# A nanobody against the response regulator DivK

Target, the bacterial cell cycle response regulator DivK: MKKILVAEDDELNRMVIKEMLALIVPNVNIEIVDNGLEAYLKLKENSYDLILTDIDMPKLDGRELLKKVKGELHLNIPIICVTAFAVTGDKERLLLEGFDDYLSKPIDMNKLGEVIRKFLGENID

Starting nanobody: QVQLQESGGGLVQAGGSLRLSCAASEHTSGDLLRGWFRQAPGKEREFVAAITVSTDDAYYADSVKGRFTISRDNAKRTQYLQMSSLKPEDTAVYYCAAIVLIPSRGGIRFKIYWGQGTQVTVSS

In silico complex, binder last:
């Protein structure tokens, strides 16, 4: 069973993304944490197939989490940035920093589904 | 467009209980979550509780967990917040919310419909 880790500090956004994911990929295990430090601790103890992370989070932000995933833990797990900005240039910079893809807020359910299928494959519905 | 109307606010002694109700003017397709938020004077609006429409799973802010219970009655288009063990810190305007998935250009996004608010005052 595929497993997605979500790090999102806003409680409403956590609930919305959880419910969207349940509709898109009902057979995928979804684990949600409210900051980057908890995400890092989960990654040290558990296996995941995809990471969705906000950039601005308390305790450990999304860029710091990226560095820990790729540089410290040496995990080859896709890590997707969720960002409030959709300004030209920001998306390209996030990819250059090492994120595998991005999603803009407010999250579009169709775009979320596209990203999930891109990294987890087609038949996970 | 759905309209939400809260009721049940008022003055209550610390340690007391109060039940808020929120009636929706119509059913909405794409209904995802029903929630309660609050705003104390001079503070930002903050999350209190939410319940999923599909499974009735409840979520609570840490500050109210164990004291507040969210529920809903779909037939009456009404959601409820049962508040107990109230503290002066719970004094705020309480807003109900409906979080709904709506079509937008090129996708599906969520929108929040807000009620007008009801005052809850907890005296010591």
């Amino acid at each position: 069973m595929k497993k997605i880790l979500v790090a999102e500090d806003d409680e409403l956004n956590r609930m919305v993304i959880k419910e969207m994911l349940a509709l898109i990929v009902p057979n995928v295990n979804i684990e949600i944490v409210d900051n980057g430090l908890e995400a890092y601790l989960k990654l040290k103890e558990n296996s995941y197939d995809l990471i969705l992370t906000d950039i601005d989070m308390p305790k450990l932000d999304g860029r710091e989490l990226l560095k820990k995933v790729k540089g410290e833990l040496h995990l080859n797990i896709p890590i997707i940035c969720v960002t409030a900005f959709a300004v030209t240039g920001d998306k390209e910079r996030l990819l250059l920093e090492g994120f595998d893809d991005y999603l803009s807020k407010p999250i579009d359910m169709n775009k979320l589904g596209e990203v999930i299928r891109k990294f987890l494959g087609e038949n996970i519905d | 467009q759905v309209q939400l109307q809260e009721s049940g606010g008022g003055l209550v002694q610390a340690g007391g209980s109060l039940r808020l109700s929120c009636a929706a003017s119509e059913h909405t397709s794409g209904d995802l979550l029903r929630g309660w938020f609050r705003q104390a004077p001079g503070k930002e609006r903050e999350f209190v509780a939410a319940i999923t429409v599909s499974t009735d799973d409840a979520y609570y802010a840490d500050s109210v967990k164990g004291r507040f219970t969210i529920s809903r009655d779909n037939a009456k288009r009404t959601q409820y917040l049962q508040m107990s063990s109230l503290k002066p810190e719970d004094t705020a305007v309480y807003y109900c919310a409906a979080i709904v998935l709506i079509p937008s250009r090129g996708g599906i996004r969520f929108k929040i419909y807000w009620g007008q608010g009801t005052q809850v005052t907890v005296s010591s």

The site was mostly helical. Target Leu12, Met15, Val16, Met20 and Leu23 offered a hydrophobic surface, with charged Glu11, Lys18 and Glu19 alongside. Next to it, a loop carrying target Pro106, Ile107 and Asp108 led into a helix at Met109 and Asn110. All three nanobody CDRs made contact, as did framework Phe47.

The structures were computed, and every binding outcome is a prediction from a modelled interface, not a measurement. Numbering is sequential along each chain, with no antibody scheme. Each design was made from, and compared with, the best one so far, called the working design.

## CDR3 and the target's helices and loop

The first design was p.Ile99Leu/p.Leu101Ala. Binder Ile99 had rested on target Leu12, while Leu101 only grazed target Met20, Leu23 and Met109. The predicted effect was weaker binding, and the starting nanobody remained the working design. No reliable pose emerged, so altered branching at 99 and lost bulk at 101 were both possible causes.

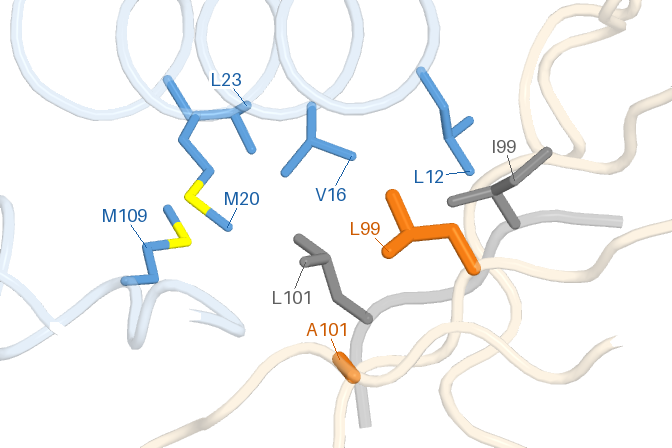
Binder p.Ile99Leu/p.Leu101Ala near target Leu12, Val16, Met20, Leu23 and Met109, with old side chains gray, new ones orange and target residues blue. Only one of the repeated predictions is pictured each time, with dashes for its possible hydrogen bonds; the description keeps to bonds found in a majority of the models.

Next, p.Gly106Ser/p.Gly107Ala replaced two binder glycines that brushed target Asp108 and Asn110. Predicted affinity was lower, and the complex could not be modelled with confidence. Glycine permits backbone angles that other residues resist, so the loop may have needed that freedom at one or both positions.

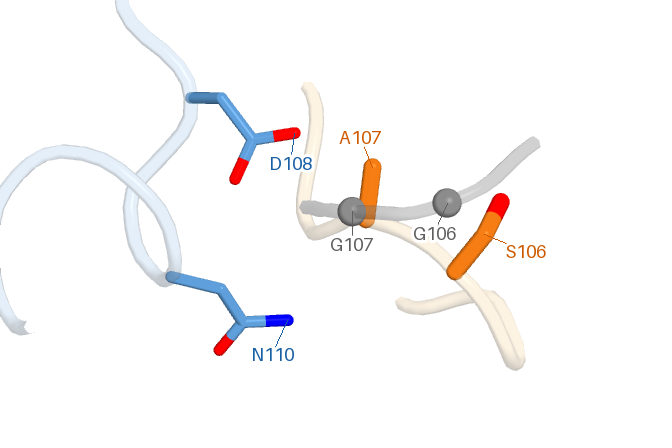
Binder p.Gly106Ser/p.Gly107Ala near target Asp108 and Asn110.

In p.Tyr59Leu/p.Phe110Leu, two binder aromatics became leucines: CDR2 Tyr59, which lay against target Met15, and Phe110, against target Val16. The pair appeared to disfavor binding in the model and left the pose uncertain. Leucine is still hydrophobic, but perhaps could not cover what a flat ring had.

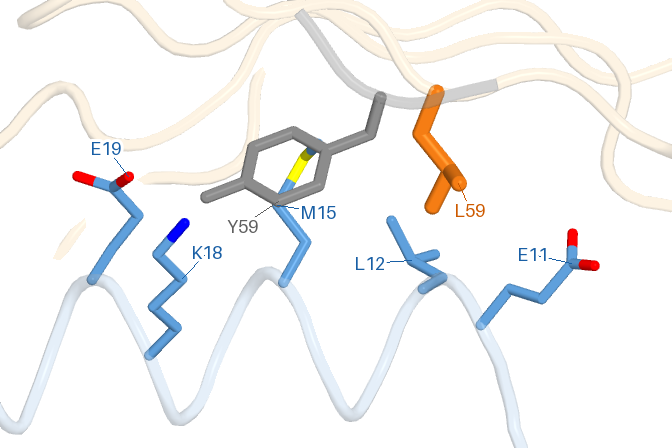
Binder p.Tyr59Leu with target Glu11, Leu12, Met15, Lys18 and Glu19.

The design p.Gly107His/p.Phe110Leu again changed the binder ring on target Val16, this time with one of the glycines near target Asp108 and Asn110. The prediction was that it might well bind less avidly. There was no dependable pose, and although the shared leucine cast suspicion on position 110, the histidine could also have been responsible.

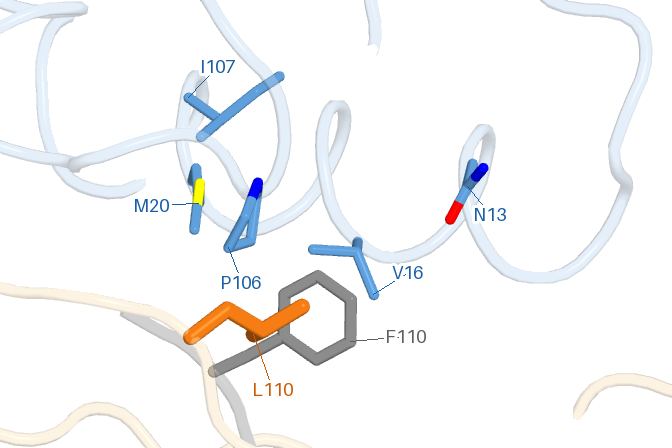
Binder p.Phe110Leu with target Asn13, Val16, Met20, Pro106 and Ile107.

With p.Thr52Ile/p.Phe110Asn, the binder's CDR2 threonine against target Glu19 grew larger, and its phenylalanine on target Val16 turned polar. I would call this a predicted loser for binding. Again the placement was unresolved. An amide is a poor partner for valine, and isoleucine might have crowded the glutamate, but the two effects were inseparable.

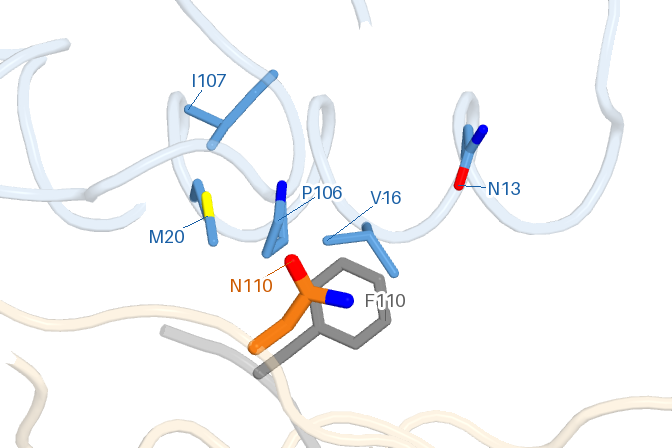
Binder p.Phe110Asn with target Asn13, Val16, Met20, Pro106 and Ile107.

The single mutation p.Leu101Val shortened the binder side chain at the margin of target Met20, Leu23 and Met109. What came of it was a predicted decline in binding, with no trustworthy pose. Such light contacts hardly explained the result. Since both smaller replacements featured in poorer designs, leucine may have helped support CDR3 itself.

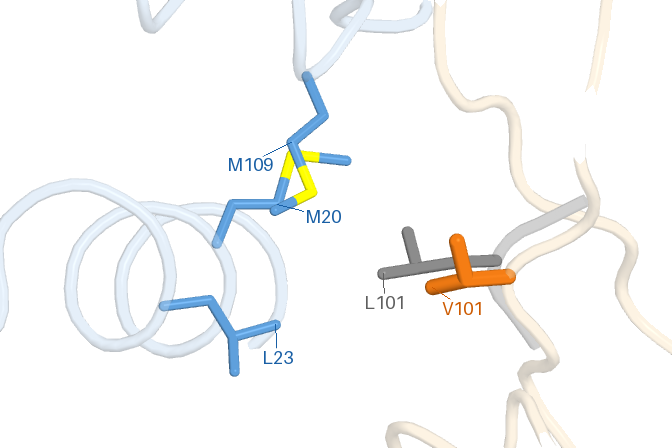
Binder p.Leu101Val, laid onto the earlier design's pose, near target Met20, Leu23 and Met109.

## Around target Met15 and Glu19

The mutation p.Ala50Pro changed a small CDR2 residue that sat against target Met15. Binding was expected to weaken, and the model found no convincing arrangement. Proline lacks a backbone NH and restricts the chain, so it may have distorted the strand beneath the methionine.

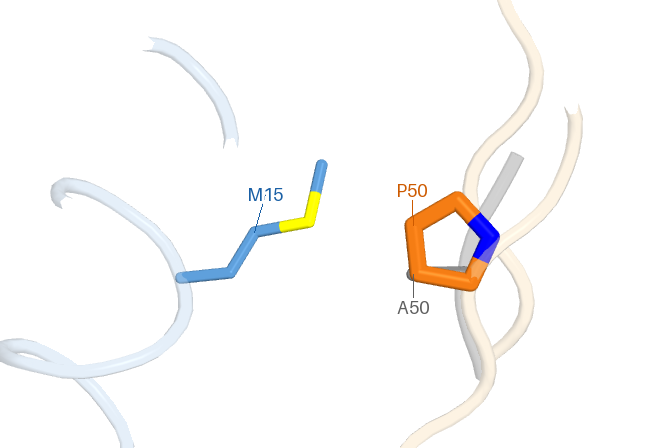
Binder p.Ala50Pro beside target Met15.

The same alanine changed in p.Leu32Val/p.Ala50Lys, along with the CDR1 leucine touching target Val16 and Glu19. Computed affinity fell below that of the working design, and the pose was uncertain. A long, charged lysine seemed ill suited to a snug spot against target Met15, though valine's shorter reach could have mattered too.

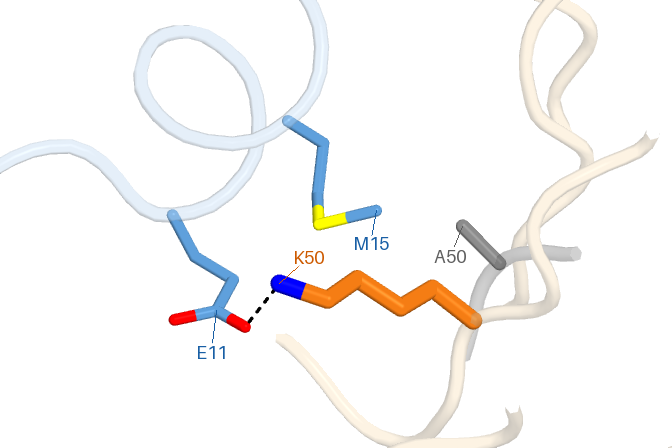
Binder p.Ala50Lys near target Glu11 and Met15.

Then came p.Tyr59Trp/p.Ile108His. Binder Tyr59 had contacted target Met15, while binder Ile108 had leaned on target Met109 and used its backbone to hydrogen bond with both target Asp108 and Met109. Together the mutations appeared unfavorable for predicted binding, so the starting sequence still stood. Without a credible pose, I could only suspect that tryptophan was too bulky or that histidine fitted the methionine poorly.

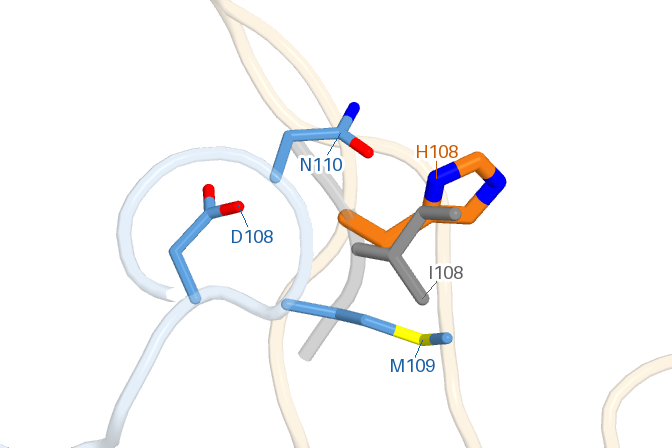
Binder p.Ile108His beside target Asp108, Met109 and Asn110.

In p.Thr52Ala, the binder threonine against target Glu19 was trimmed to alanine. The variant was predicted to bind far more avidly, and it became the working design. Ala52 still touched Glu19, while binder Tyr59 gained a hydrogen bond to that glutamate and contact with target Lys18. Binder Asp57 also came near Glu19, an unfavorable pairing of like charges. Removing the branched side chain probably let CDR2 settle closer, consistent with the poorer showing of the design containing Ile52.

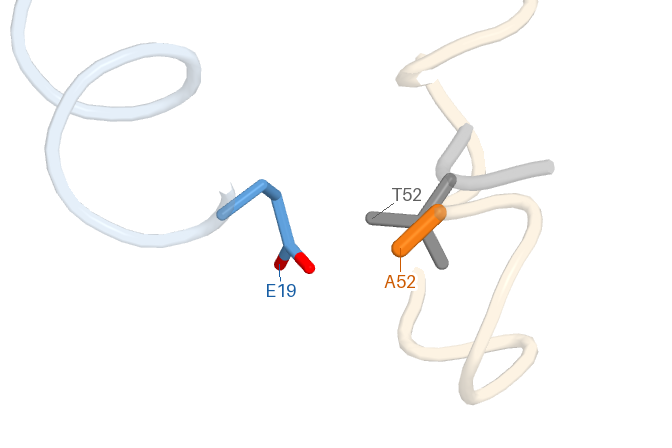
Binder p.Thr52Ala beside target Glu19.

On that background, p.Leu32Gly removed the binder side chain lying across target Val16 and Glu19. I would call it a heavy loser for predicted binding. No reliable pose remained. Glycine presumably both gave up hydrophobic contact and loosened CDR1, and the earlier design with valine also fitted a need for leucine's reach.

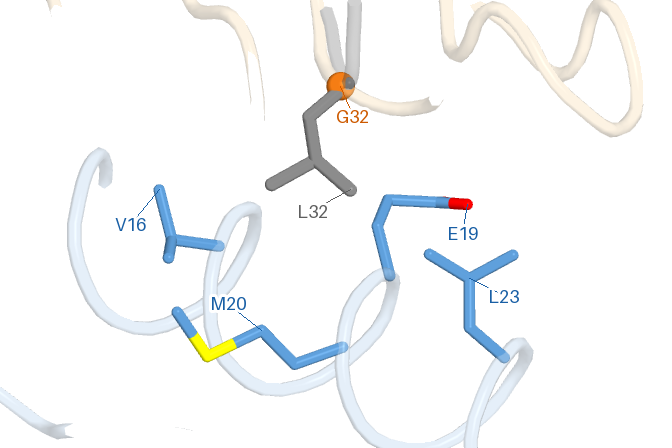
Binder p.Leu32Gly, laid onto the earlier design's pose, near target Val16, Glu19, Met20 and Leu23.

## The CDR2 and CDR3 flanks

The design p.Ser54His/p.Arg109Ile altered both flanks. Binder Ser54 had scarcely reached target Glu19, and binder Arg109 had lain against target Pro106 and Asp108. The result was a predicted improvement in binding, and both mutations entered the working design. His54 now reached target Leu23, while Ile109 kept contact with Asp108. The ring plausibly covered more hydrophobic surface, and the arginine's charge seemed dispensable, but neither mutation was tested alone.

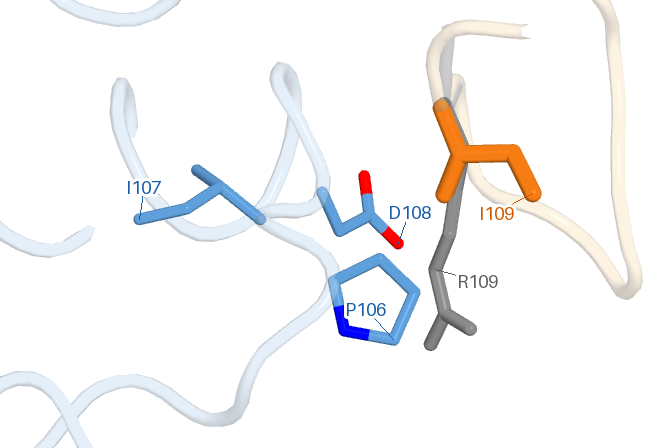
Binder p.Arg109Ile beside target Pro106, Ile107 and Asp108.

Next, p.Tyr59Pro replaced a binder ring that by now touched target Met15 and Lys18 and hydrogen bonded to target Glu19. The predicted effect was much weaker binding. Proline kept only the Met15 contact, and binder Phe110 lost a contact with target Leu12. Tyrosine probably suited this spot by combining a ring with a well placed hydroxyl, a combination that leucine, tryptophan and proline all lacked.

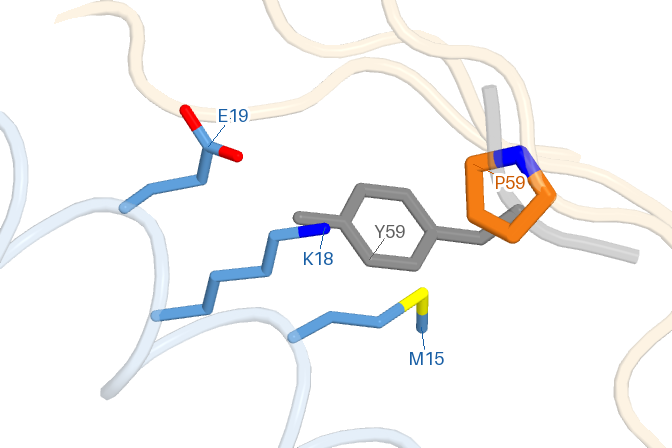
Binder p.Tyr59Pro near target Met15, Lys18 and Glu19.

In p.Gly107His/p.Ile112Arg, both original binder residues had been making only glancing contact, Gly107 with target Asp108 and Asn110, and Ile112 with target Leu12. Predicted affinity was far lower. Yet His107 touched and hydrogen bonded to target Asp108, Arg112 lay on target Leu12, and the backbone of binder Gly106 bonded to target Asn110. These added contacts did not explain the loss. Placing a charge against leucine, or straining the loop at 107, may have outweighed them.

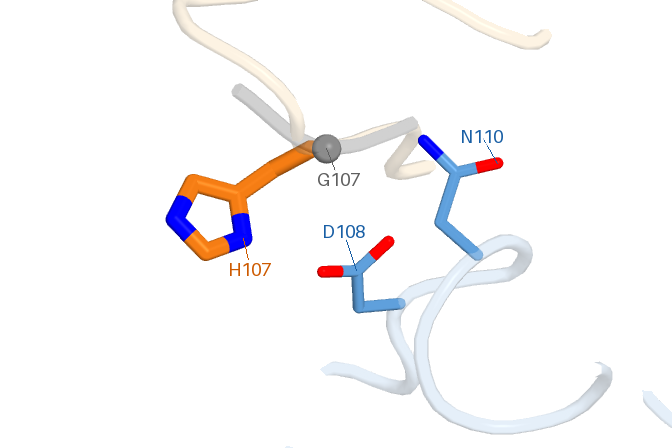
Binder p.Gly107His beside target Asp108 and Asn110.

## The helix face around target Glu19

The mutation p.Leu33Asp put an acid in place of a CDR1 leucine that spanned target Met15, Val16 and Glu19. Taken on its own, it appeared to disfavor binding strongly in the model. Asp33 retained the Met15 contact but sat near the like charge of Glu19. Binder Ala52 left Glu19, as did Asp57, and His54 left target Leu23. Meanwhile binder Phe37 met target Leu12, and binder Asp62 approached the similarly acidic target Glu11. Repulsion and lost hydrophobic packing had probably shifted the whole nanobody.

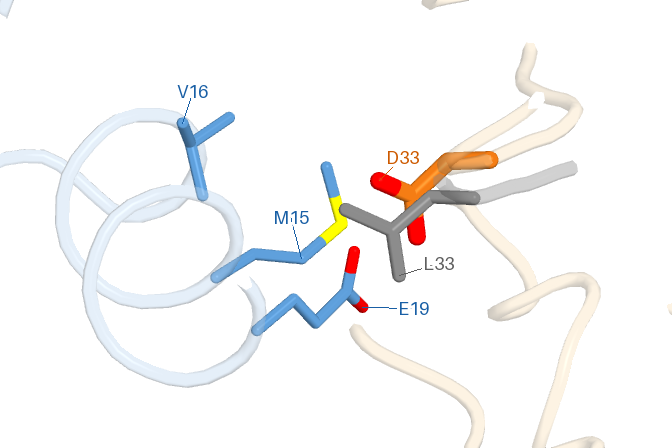
Binder p.Leu33Asp near target Met15, Val16 and Glu19.

In p.Asp57Arg/p.Gly106Gln, the binder aspartate near target Glu19 had its charge reversed, and the glycine skirting target Asn110 gained a side chain. This version was predicted to bind more avidly and became the working design. Arg57 formed a salt bridge with Glu19 and lay against target Lys18, despite their shared positive charge. Binder Thr55 gained a hydrogen bond to Glu19, Tyr59 shifted its packing from Lys18 to Glu19, and Ile109 moved from target Asp108 to Pro106. Gln106 only brushed those two loop residues. Turning repulsion into attraction was the most plausible reason, although the mutations were never separated.

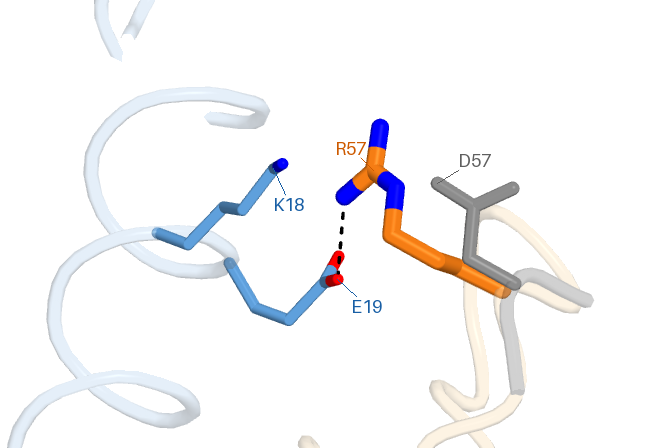
Binder p.Asp57Arg beside target Lys18 and Glu19.

## What DivK wanted from a binder

The best design overall carried p.Thr52Ala/p.Ser54His/p.Asp57Arg/p.Gly106Gln/p.Arg109Ile. It had a confidently modelled interface and was predicted to bind far better than the starting nanobody.

Final nanobody: QVQLQESGGGLVQAGGSLRLSCAASEHTSGDLLRGWFRQAPGKEREFVAAIAVHTDRAYYADSVKGRFTISRDNAKRTQYLQMSSLKPEDTAVYYCAAIVLIPSRQGIIFKIYWGQGTQVTVSS

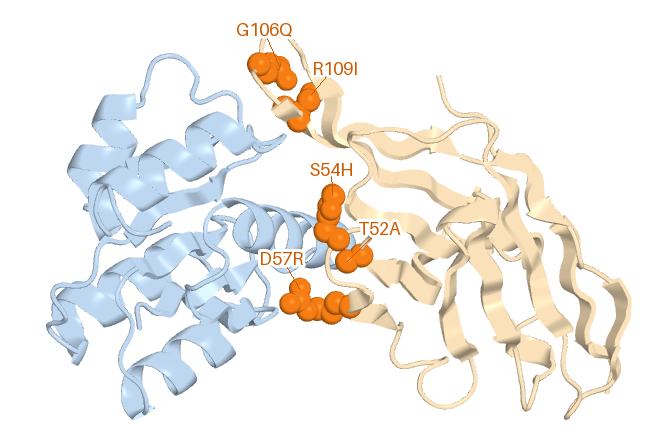
The final complex, with the target pale blue, the binder pale orange and side chains that differ from the start shown as orange spheres.

The predictions favored hydrophobic cover over target Leu12, Met15 and Val16. In the binder, that meant leucines at 32 and 33, Phe47, a small Ala50, and Ile99, Phe110 and Ile112, with Leu101 kept at the margin. At the target loop, binder Ile108 supplied backbone hydrogen bonds to Asp108 and Met109, with Gly107 retained beside it.

Around target Glu19, the favored binder had a small residue at 52, hydroxyls from Thr55 and Tyr59, and a positive charge at 57. Binder His54 on target Leu23 and Ile109 on target Pro106 extended the contact, though support for them, as for Arg57 and Gln106, came only from paired mutations.

The predictions argued against acids near target Glu19, proline at binder 50 or 59, and shortening binder Leu32 or Leu101. Less directly, they disfavored replacing binder Gly107 or Phe110 and placing charged side chains against the target's hydrophobic surface.